# Side-chain preferences of a nanobody against a DUF4325 domain

The site on this target posed a problem of mixed chemistry. Its largely helical surface combined hydrophobic side chains with arginines, lysines and other polar groups, so a binder had to cover nonpolar surface without stranding the charges beside it. The target was a DUF4325 domain-containing protein from unclassified Elusimicrobiota, possibly a single domain of it, and the binder was a nanobody. All structures and outcomes described here were computed, and none was verified experimentally.

Target sequence: MTSSDGIKTQLKIKDLCGRSTVTRQDGKKVYRVIIKHWDKVDRIEVDFGNLTIASVSFLDEAVGQLALRYTRNEFASKIKLCRITHRDKRLLNDIITSRYRQRRKKNRI

Starting nanobody: QVQLVESGGGSVQAGGSLRLSCAASGSTFFINVMGWFRQAPGKEREGVAALDTWGGNTYYADSVKGRFTVSLDNAKNTVYLQMNSLKPEDTALYYCAAALFPTRSPLSPKEYDYWGQGTQVTVSA

Structure prediction before any mutation:
């Protein structure tokens, strides 16, 4: 870890959730921790190691919902995805794209 | 889902030029790097050139530096590979690939999440 302008926090999902097979509710917990740290650190490293992701609902609740709150540039500068499989990255990409589209619809209304 | 469609392959004499195109469509919002790879018969797939779509940084294999140029048309979501001074050893099946989120090794095939079907480039002596 460097000086204060290089502060990172690592979020090991398995450690946070206490289980290897994660659920929608586990996703909500991950999201809340990310939000809690967002303005306090320069980078949040979200570690997907040792997980079995049984459904897209976990990915959506944990990370996908961030697209409704933050811009692409804010997300990319803050979030680092660690030990995520290609399959889960592709699923998350589809989820985030859908949430960005949803955010634009809300802004019109 | 992301779809990558290559075009522009063909046959050319040594010293000639070709321009490959790769059009990306679908959920392209978080594509951070686009790369060109090639595979000749009996050889492993190797990185040729890559472009960081955000910063515009380019990366080249030593074997193609000065001869190949990668570029991006943002309006068309299309990456190009301009290949000049072609040599017989450039003969290969050329693939377009895309990586989601920042990647550490833009010329490494295992960093890439999506792949095209490939376009053949054949360079005659």
């Amino acid at each position: 870890m460097t000086s204060s302008d290089g502060i990172k926090t690592q979020l090991k999902i398995k450690d946070l959730c206490g289980r290897s097979t994660v659920t929608r509710q586990d996703g909500k917990k991950v999201y809340r921790v990310i939000i809690k740290h967002w303005d306090k650190v320069d980078r949040i490293e979200v570690d997907f190691g040792n997980l079995t992701i049984a459904s897209v609902s976990f990915l959506d609740e944990a990370v996908g919902q961030l697209a409704l709150r933050y811009t692409r540039n804010e997300f990319a500068s803050k979030i680092k995805l660690c030990r995520i499989t290609h399959r889960d990255k592709r699923l998350l990409n589809d989820i985030i794209t859908s949430r960005y589209r949803q955010r634009r619809k809300k802004n019109r209304i | 889902q992301v779809q990558l469609v290559e075009s522009g392959g063909g046959s050319v004499q040594a010293g000639g030029s070709l321009r490959l195109s790769c059009a990306a469509s679908g959920s392209t919002f978080f594509i951070n790097v686009m790369g060109w790879f090639r595979q000749a018969p009996g050889k492993e797939r190797e990185g040729v050139a890559a472009l960081d779509t955000w910063g515009g940084n380019t990366y080249y294999a030593d074997s193609v530096k000065g001869r190949f140029t990668v570029s991006l048309d943002n309006a068309k979501n299309t990456v190009y590979l301009q290949m000049n001074s072609l040599k017989p050893e450039d003969t290969a099946l050329y693939y377009c690939a895309a990586a989601l989120f920042p990647t550490r090794s833009p010329l490494s095939p295992k960093e890439y999440d999506y792949w095209g079907q490939g376009t053949q480039v054949t360079v005659s002596a």

Residues were numbered sequentially along each chain, without an antibody numbering scheme. In the starting model, the binder's N-terminus and CDR1 loop lay against target Asn93, Asp94 and Thr97 and reached across to Arg72. Binder Phe30 and Phe101 met a hydrophobic patch around target Phe75, while the end of CDR3 faced target His86, Lys89 and Arg90. Each mutant was made from, and compared with, the best design up to that point, called the parent sequence. All mutations were in the binder.

## The loops facing target Arg90, Ala76 and Arg72

The first mutant carried threonine in place of Ile31 and arginine in place of Tyr114, and it scored far below the parent sequence. No reliable binding pose was found. Ile31, in CDR1, had made no lasting contact, whereas Tyr114, in CDR3, had rested against target Arg90 and hydrogen-bonded to target Asn93. An arginine there would set one positive charge beside another, a plausible cause, although the two mutations were not separated.

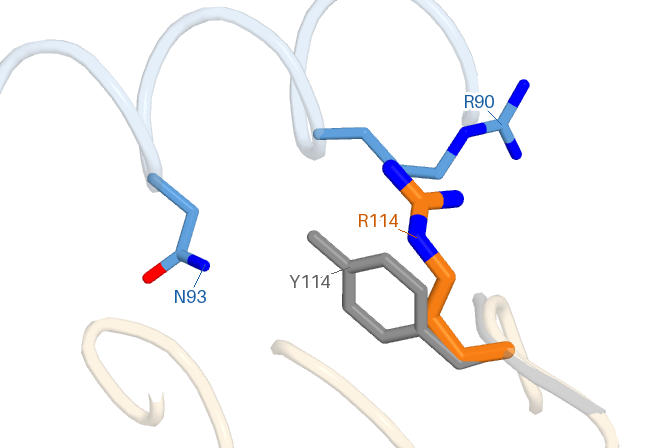
Arginine in place of Tyr114, laid onto the parent's pose near target Arg90 and Asn93, with the old side chain gray, the new one orange and target residues blue. Throughout, dashed lines are the polar contacts of just the one model drawn; the text goes by what most predictions agree on, which may be fewer bonds.

Glutamine in place of Trp54, in CDR2, scored above the parent sequence and was carried forward. The tryptophan had leaned on target Ala76, and the glutamine made no persistent contact, so no new interaction explained the gain. A large ring may simply have been a poor fit at this edge of the site.

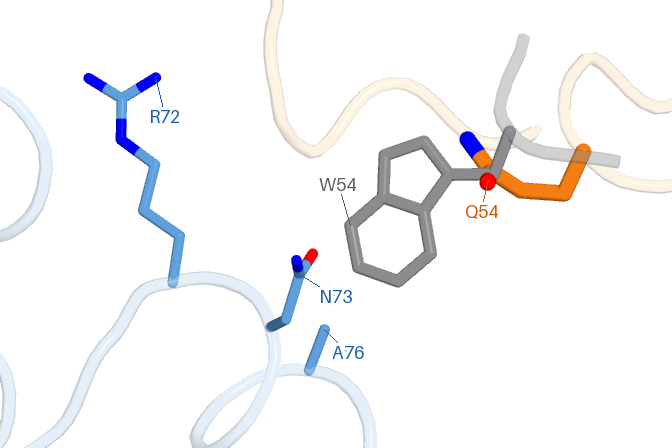
Glutamine in place of Trp54, with target Arg72, Asn73 and Ala76.

Leucine in place of Phe29, together with proline in place of Tyr112, gave a mutant that scored above its parent and replaced it. In CDR1, Phe29 had packed against target Arg72. Leu29 kept that contact, reached target Tyr100 and formed a backbone hydrogen bond to Arg72, suggesting that the smaller side chain let the loop settle more snugly. In CDR3, position 112 only grazed target His86 before and after. The proline might nevertheless have helped by stiffening the loop, so neither mutation could be credited alone.

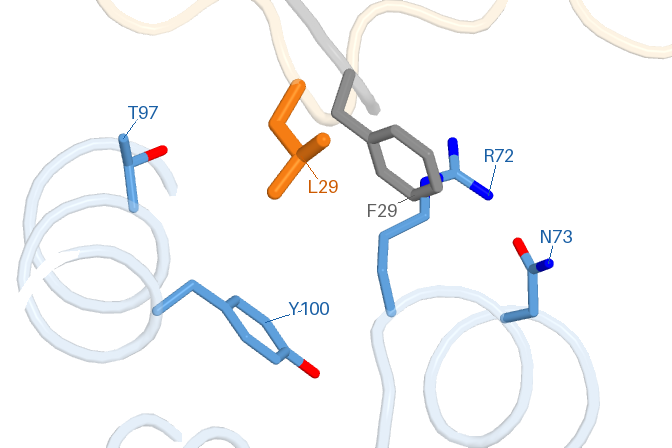
Leucine in place of Phe29, with target Arg72, Asn73, Thr97 and Tyr100.

With threonine in place of Val33, the mutant scored about level with the parent sequence, which was retained. Neither of these similarly shaped CDR1 residues engaged the target, consistent with the added hydroxyl mattering little.

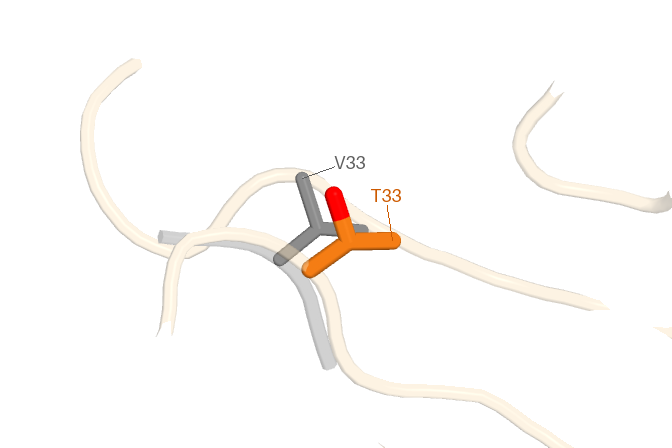
Threonine in place of Val33, with no target residue near enough to be drawn.

## Along the target surface from His86 to Arg101

Valine in place of Tyr114 scored far below the parent sequence. The tyrosine's packing against target Arg90 and its hydrogen bond to target Asn93 both disappeared, and binder Leu100 exchanged its contact with target Lys89 for one with Arg90. This single mutation showed that a change at position 114 could be very costly without introducing any charge. Valine presumably lacked both the broad ring that can lie along an arginine and the polar tip needed to reach the asparagine.

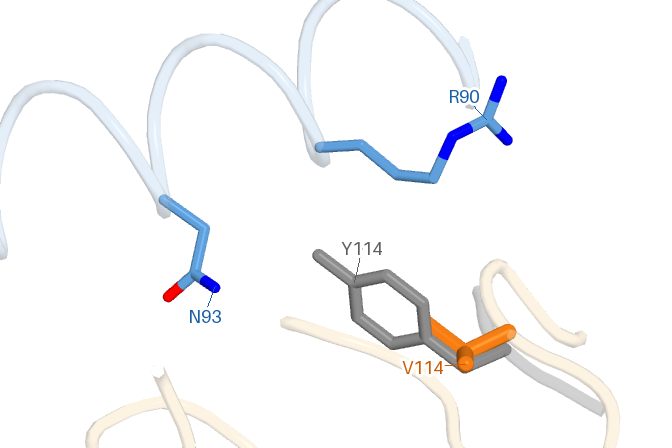
Valine in place of Tyr114, with target Arg90 and Asn93.

A mutant with arginine in place of Ser27 and aspartate in place of Glu111 scored below its parent and was set aside. Ser27, in CDR1, had hydrogen-bonded to target Asp94 through its side chain and to Asn93 through its backbone, while touching Thr97. Arg27 kept the Asn93 and Thr97 contacts, packed against Asp94, and bonded to the Asp94 backbone and to target Ser98, but it also came close to the like charge of target Arg101. Asp111, in CDR3, remained as peripheral as the glutamate. Binder Leu100 and Pro112 even gained backbone hydrogen bonds, to target Lys89 and His86 respectively. Repulsion may have outweighed these additions, though the effect of Asp111 was not isolated.

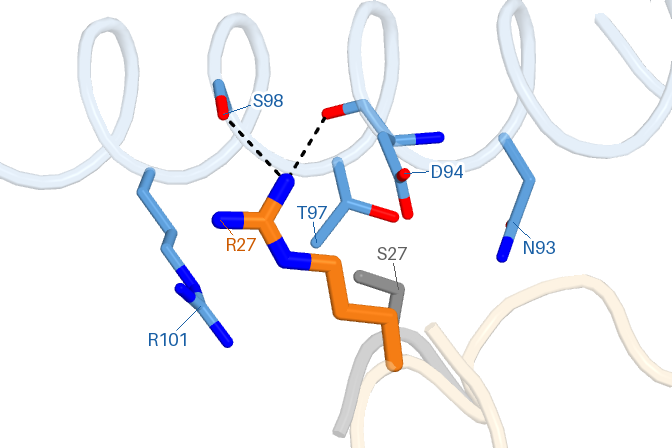
Arginine in place of Ser27, with target Asn93, Asp94, Thr97, Ser98 and Arg101.

Arginine in place of Lys110, combined with valine in place of Asp113, scored far below the parent sequence. Both CDR3 positions kept their backbone hydrogen bonds, 110 to target His86 and 113 to target Arg90. Val113 packed against those same target residues but could not reproduce the aspartate's salt bridge with Lys89 or its side-chain hydrogen bond to His86. Losing a negative charge amid these basic residues was the likelier cause.

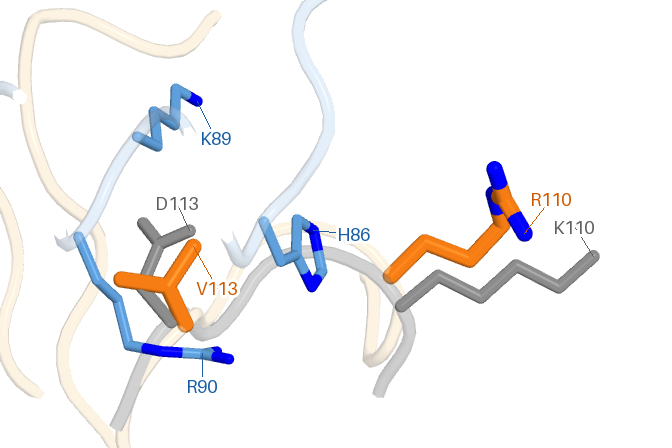
Valine in place of Asp113 and arginine in place of Lys110, with target His86, Lys89 and Arg90.

The mutant bearing tryptophan in place of Leu29 and serine in place of Tyr114 scored far below its parent. It could not be placed on the target with confidence. Tryptophan may have crowded the space that leucine occupied by target Arg72 and Tyr100, and serine was probably too short to serve target Arg90 and Asn93. Because valine at 114 had been so damaging alone, the result said little about Trp29.

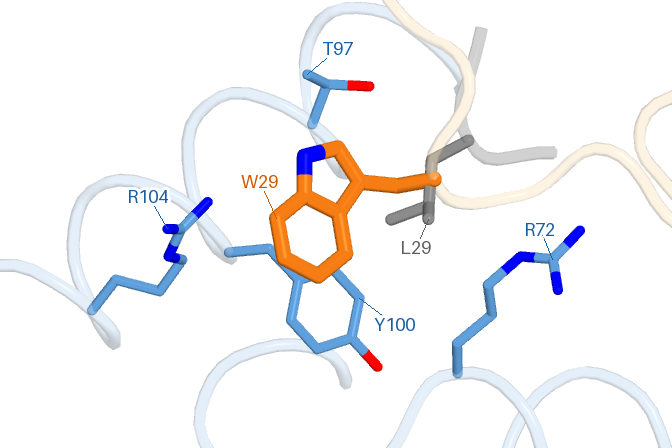
Tryptophan in place of Leu29, with target Arg72, Thr97, Tyr100 and Arg104.

Isoleucine in place of Phe30, paired with lysine in place of Tyr114, also scored far below the parent sequence. Again, no dependable pose emerged. In the parent, the Phe30 ring had nestled among target Arg72, Phe75, Ile96 and Tyr100, a surface that isoleucine might cover less well. Lysine was flexible and positively charged, an unlikely substitute for a ring lying against target Arg90. Either mutation could have contributed.

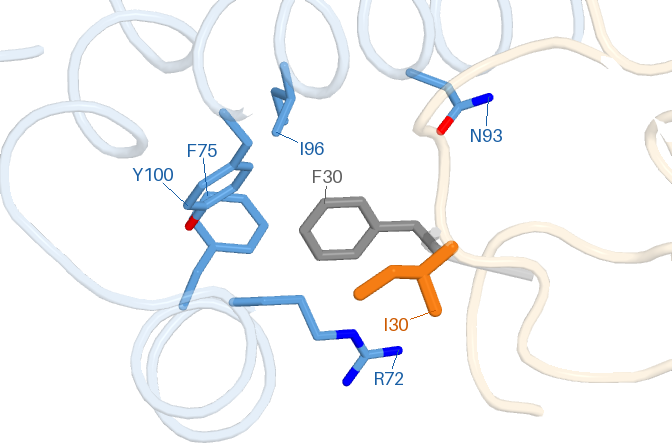
Isoleucine in place of Phe30, laid onto the parent's pose, with target Arg72, Phe75, Asn93, Ile96 and Tyr100.

With tyrosine in place of Leu100 and glutamine in place of Tyr114, the design scored far below its parent. Leu100, in CDR3, had packed against target Lys89 and Asn93, but neither new residue held a contact. The binder shifted, separating its Leu29 from target Arg72 and breaking the hydrogen bonds from its Lys110 and Asp113 to target His86. Glutamine's capacity for hydrogen bonding was apparently not enough at 114, although the bulk of the new Tyr100 could also have displaced the loop.

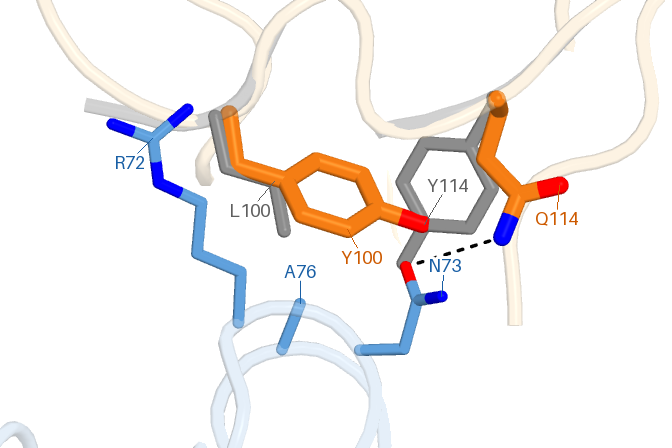
Tyrosine in place of Leu100 and glutamine in place of Tyr114, with the parent binder laid onto the mutant's pose near target Arg72, Asn73 and Ala76.

## CDR2, the end of CDR3 and the start of CDR1

Valine in place of Thr53 scored essentially the same as the parent sequence and was not adopted. This CDR2 position had no sustained contact with the target in either form, which probably explained its indifference to losing a hydroxyl.

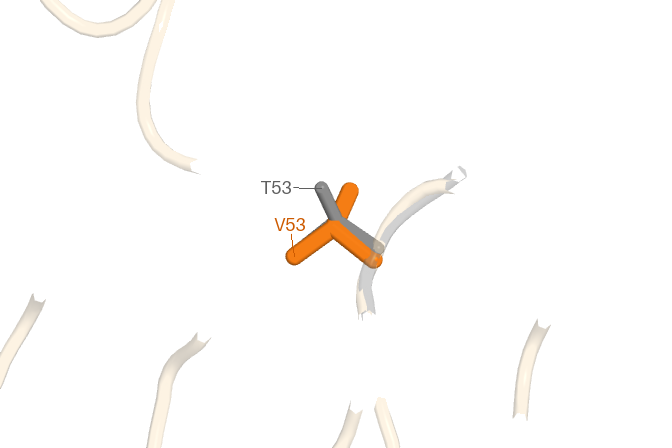
Valine in place of Thr53, with no target residue within drawing distance.

Threonine in place of Asp113 scored far below the parent sequence. The mutant had no trustworthy pose, and here the change at 113 stood alone. Threonine could form hydrogen bonds but, like valine, offered no charge to pair with target Lys89. Both results pointed to a need for the carboxylate, though both replacements were also branched next to the backbone and might have strained the loop.

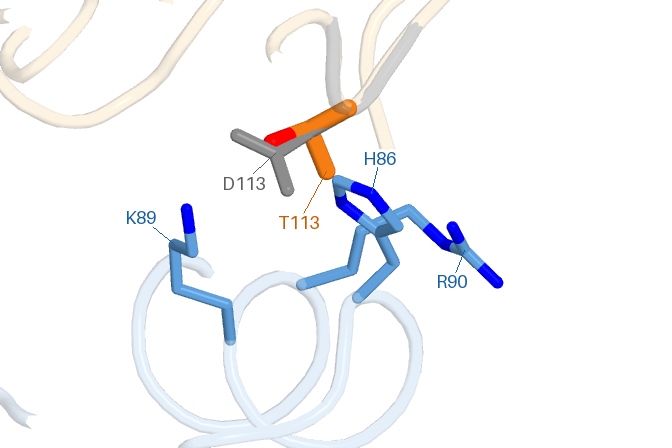
Threonine in place of Asp113, laid onto the parent's pose, with target His86, Lys89 and Arg90.

Serine in place of Gly26, at the start of CDR1, scored far below its parent. The glycine had only brushed target Arg101, and the serine made no lasting contact, yet the whole binder moved. Its Gln1 and Ser27 lost their hydrogen bonds to target Asp94, and Ser27 also lost its bond to Asn93. New contacts, from binder Leu29 to target Arg90 and from binder Phe30 to target Asn93 and Thr97, did not compensate. Glycine may have permitted a backbone turn or a close approach that a side chain hindered.

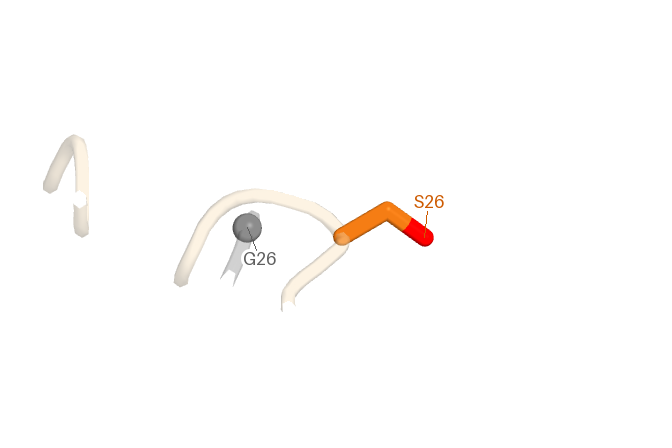
Serine in place of Gly26, with the parent binder laid onto the mutant's pose and no target residue close enough to show.

## The hydrophobic patch and the surrounding loops

A mutant combining tyrosine in place of Phe30 with threonine in place of Pro106 scored above the parent sequence and succeeded it. Tyr30 remained against target Arg72, Phe75 and Ile96 but no longer packed against Tyr100. Position 106, in CDR3, stayed clear of the target. Elsewhere, the backbones of binder Ile31 and Leu100 gained hydrogen bonds to target Arg72 and Lys89 respectively, and binder Phe101 reached target Leu92. Both loops thus appeared better seated, whether through the modified ring, the removal of a rigid proline, or both.

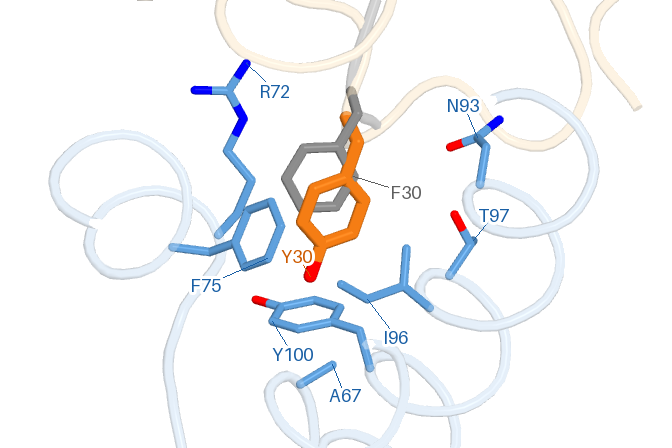
Tyrosine in place of Phe30, with nearby target residues including Arg72, Phe75, Ile96 and Tyr100.

Asparagine in place of Glu111 scored on a par with the parent sequence, which stayed unchanged. The glutamate had only skimmed target His86 and Lys89, and the asparagine skimmed His86 alone. Unlike the charge on binder Asp113, this one formed no salt bridge and seemed dispensable.

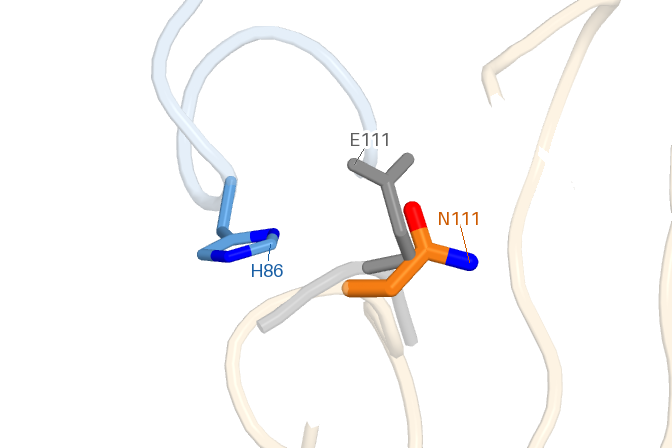
Asparagine in place of Glu111, with target His86.

Valine in place of Leu29, with tyrosine in place of Asn32, scored below the parent sequence and was not kept. In CDR1, Tyr32 preserved the asparagine's hydrogen bond to target Arg72 and added packing against Arg72 and Ala76. Val29, however, left target Arg72 and Tyr100 for Asn93, and the pose changed. The backbones of binder Tyr30 and Leu100 now bonded to target Asn93, while Gln1 and Ser27 lost their hydrogen bonds to the Asn93–Asp94 segment, as they had with Ser26. Either the shorter residue at 29 or the larger one at 32 could have driven the movement.

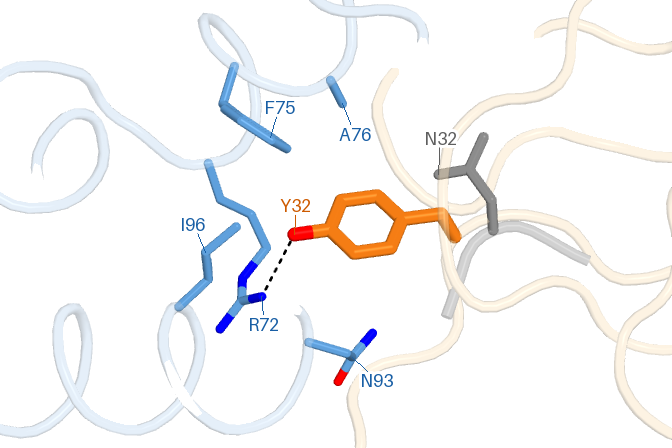
Tyrosine in place of Asn32, with target Arg72, Phe75, Ala76, Asn93 and Ile96.

## The assembled interface

The best design overall contained Leu29, Tyr30, Gln54, Thr106 and Pro112. It scored far above the starting nanobody, and its interface was predicted with confidence.

Final nanobody: QVQLVESGGGSVQAGGSLRLSCAASGSTLYINVMGWFRQAPGKEREGVAALDTQGGNTYYADSVKGRFTVSLDNAKNTVYLQMNSLKPEDTALYYCAAALFPTRSTLSPKEPDYWGQGTQVTVSA

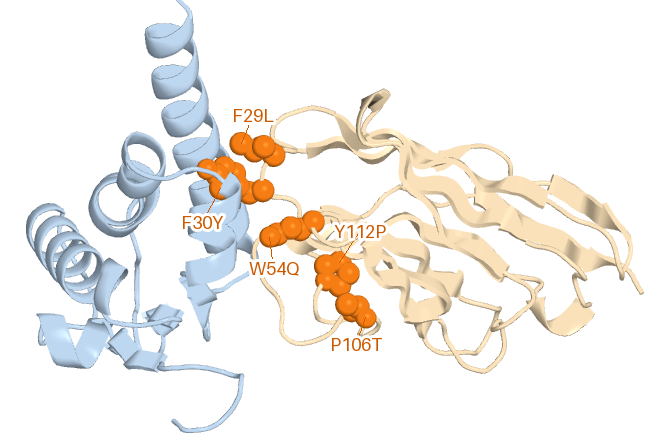
The final complex, with the target pale blue, the binder pale orange and the side chains that differ from the start as orange spheres.

## What the target wanted from a binder

In CDR3, the predictions favored an aromatic ring with a polar tip at position 114, where tyrosine met target Arg90 and Asn93. They also favored an acid at 113, where aspartate paired with target Lys89 and hydrogen-bonded to His86. Every mutant that replaced either residue scored far below its parent.

The favored models covered the target's hydrophobic patch with aromatic rings: binder Tyr30 against Phe75 and Ile96, and binder Phe101, which was never varied, against Phe75, Leu81, Leu92 and Ile96. Medium-sized aliphatic residues flanked them, with binder Leu29 at target Arg72 and Tyr100 and binder Leu100 at target Lys89 and Asn93, although neither leucine was tested in isolation. In CDR1, the predictions favored glycine at 26 and, less certainly, a small polar residue at 27, preserving the hydrogen bonds to target Asn93 and Asp94.

Glutamine was preferred to tryptophan at binder position 54, and positions 33, 53 and 111 tolerated the modest changes tried. The computed results argued against removing the ring at 114 or the charge at 113, against positive charge near target Arg90 or Arg101, and against new contacts gained at the price of pulling the start of CDR1 off the target helix.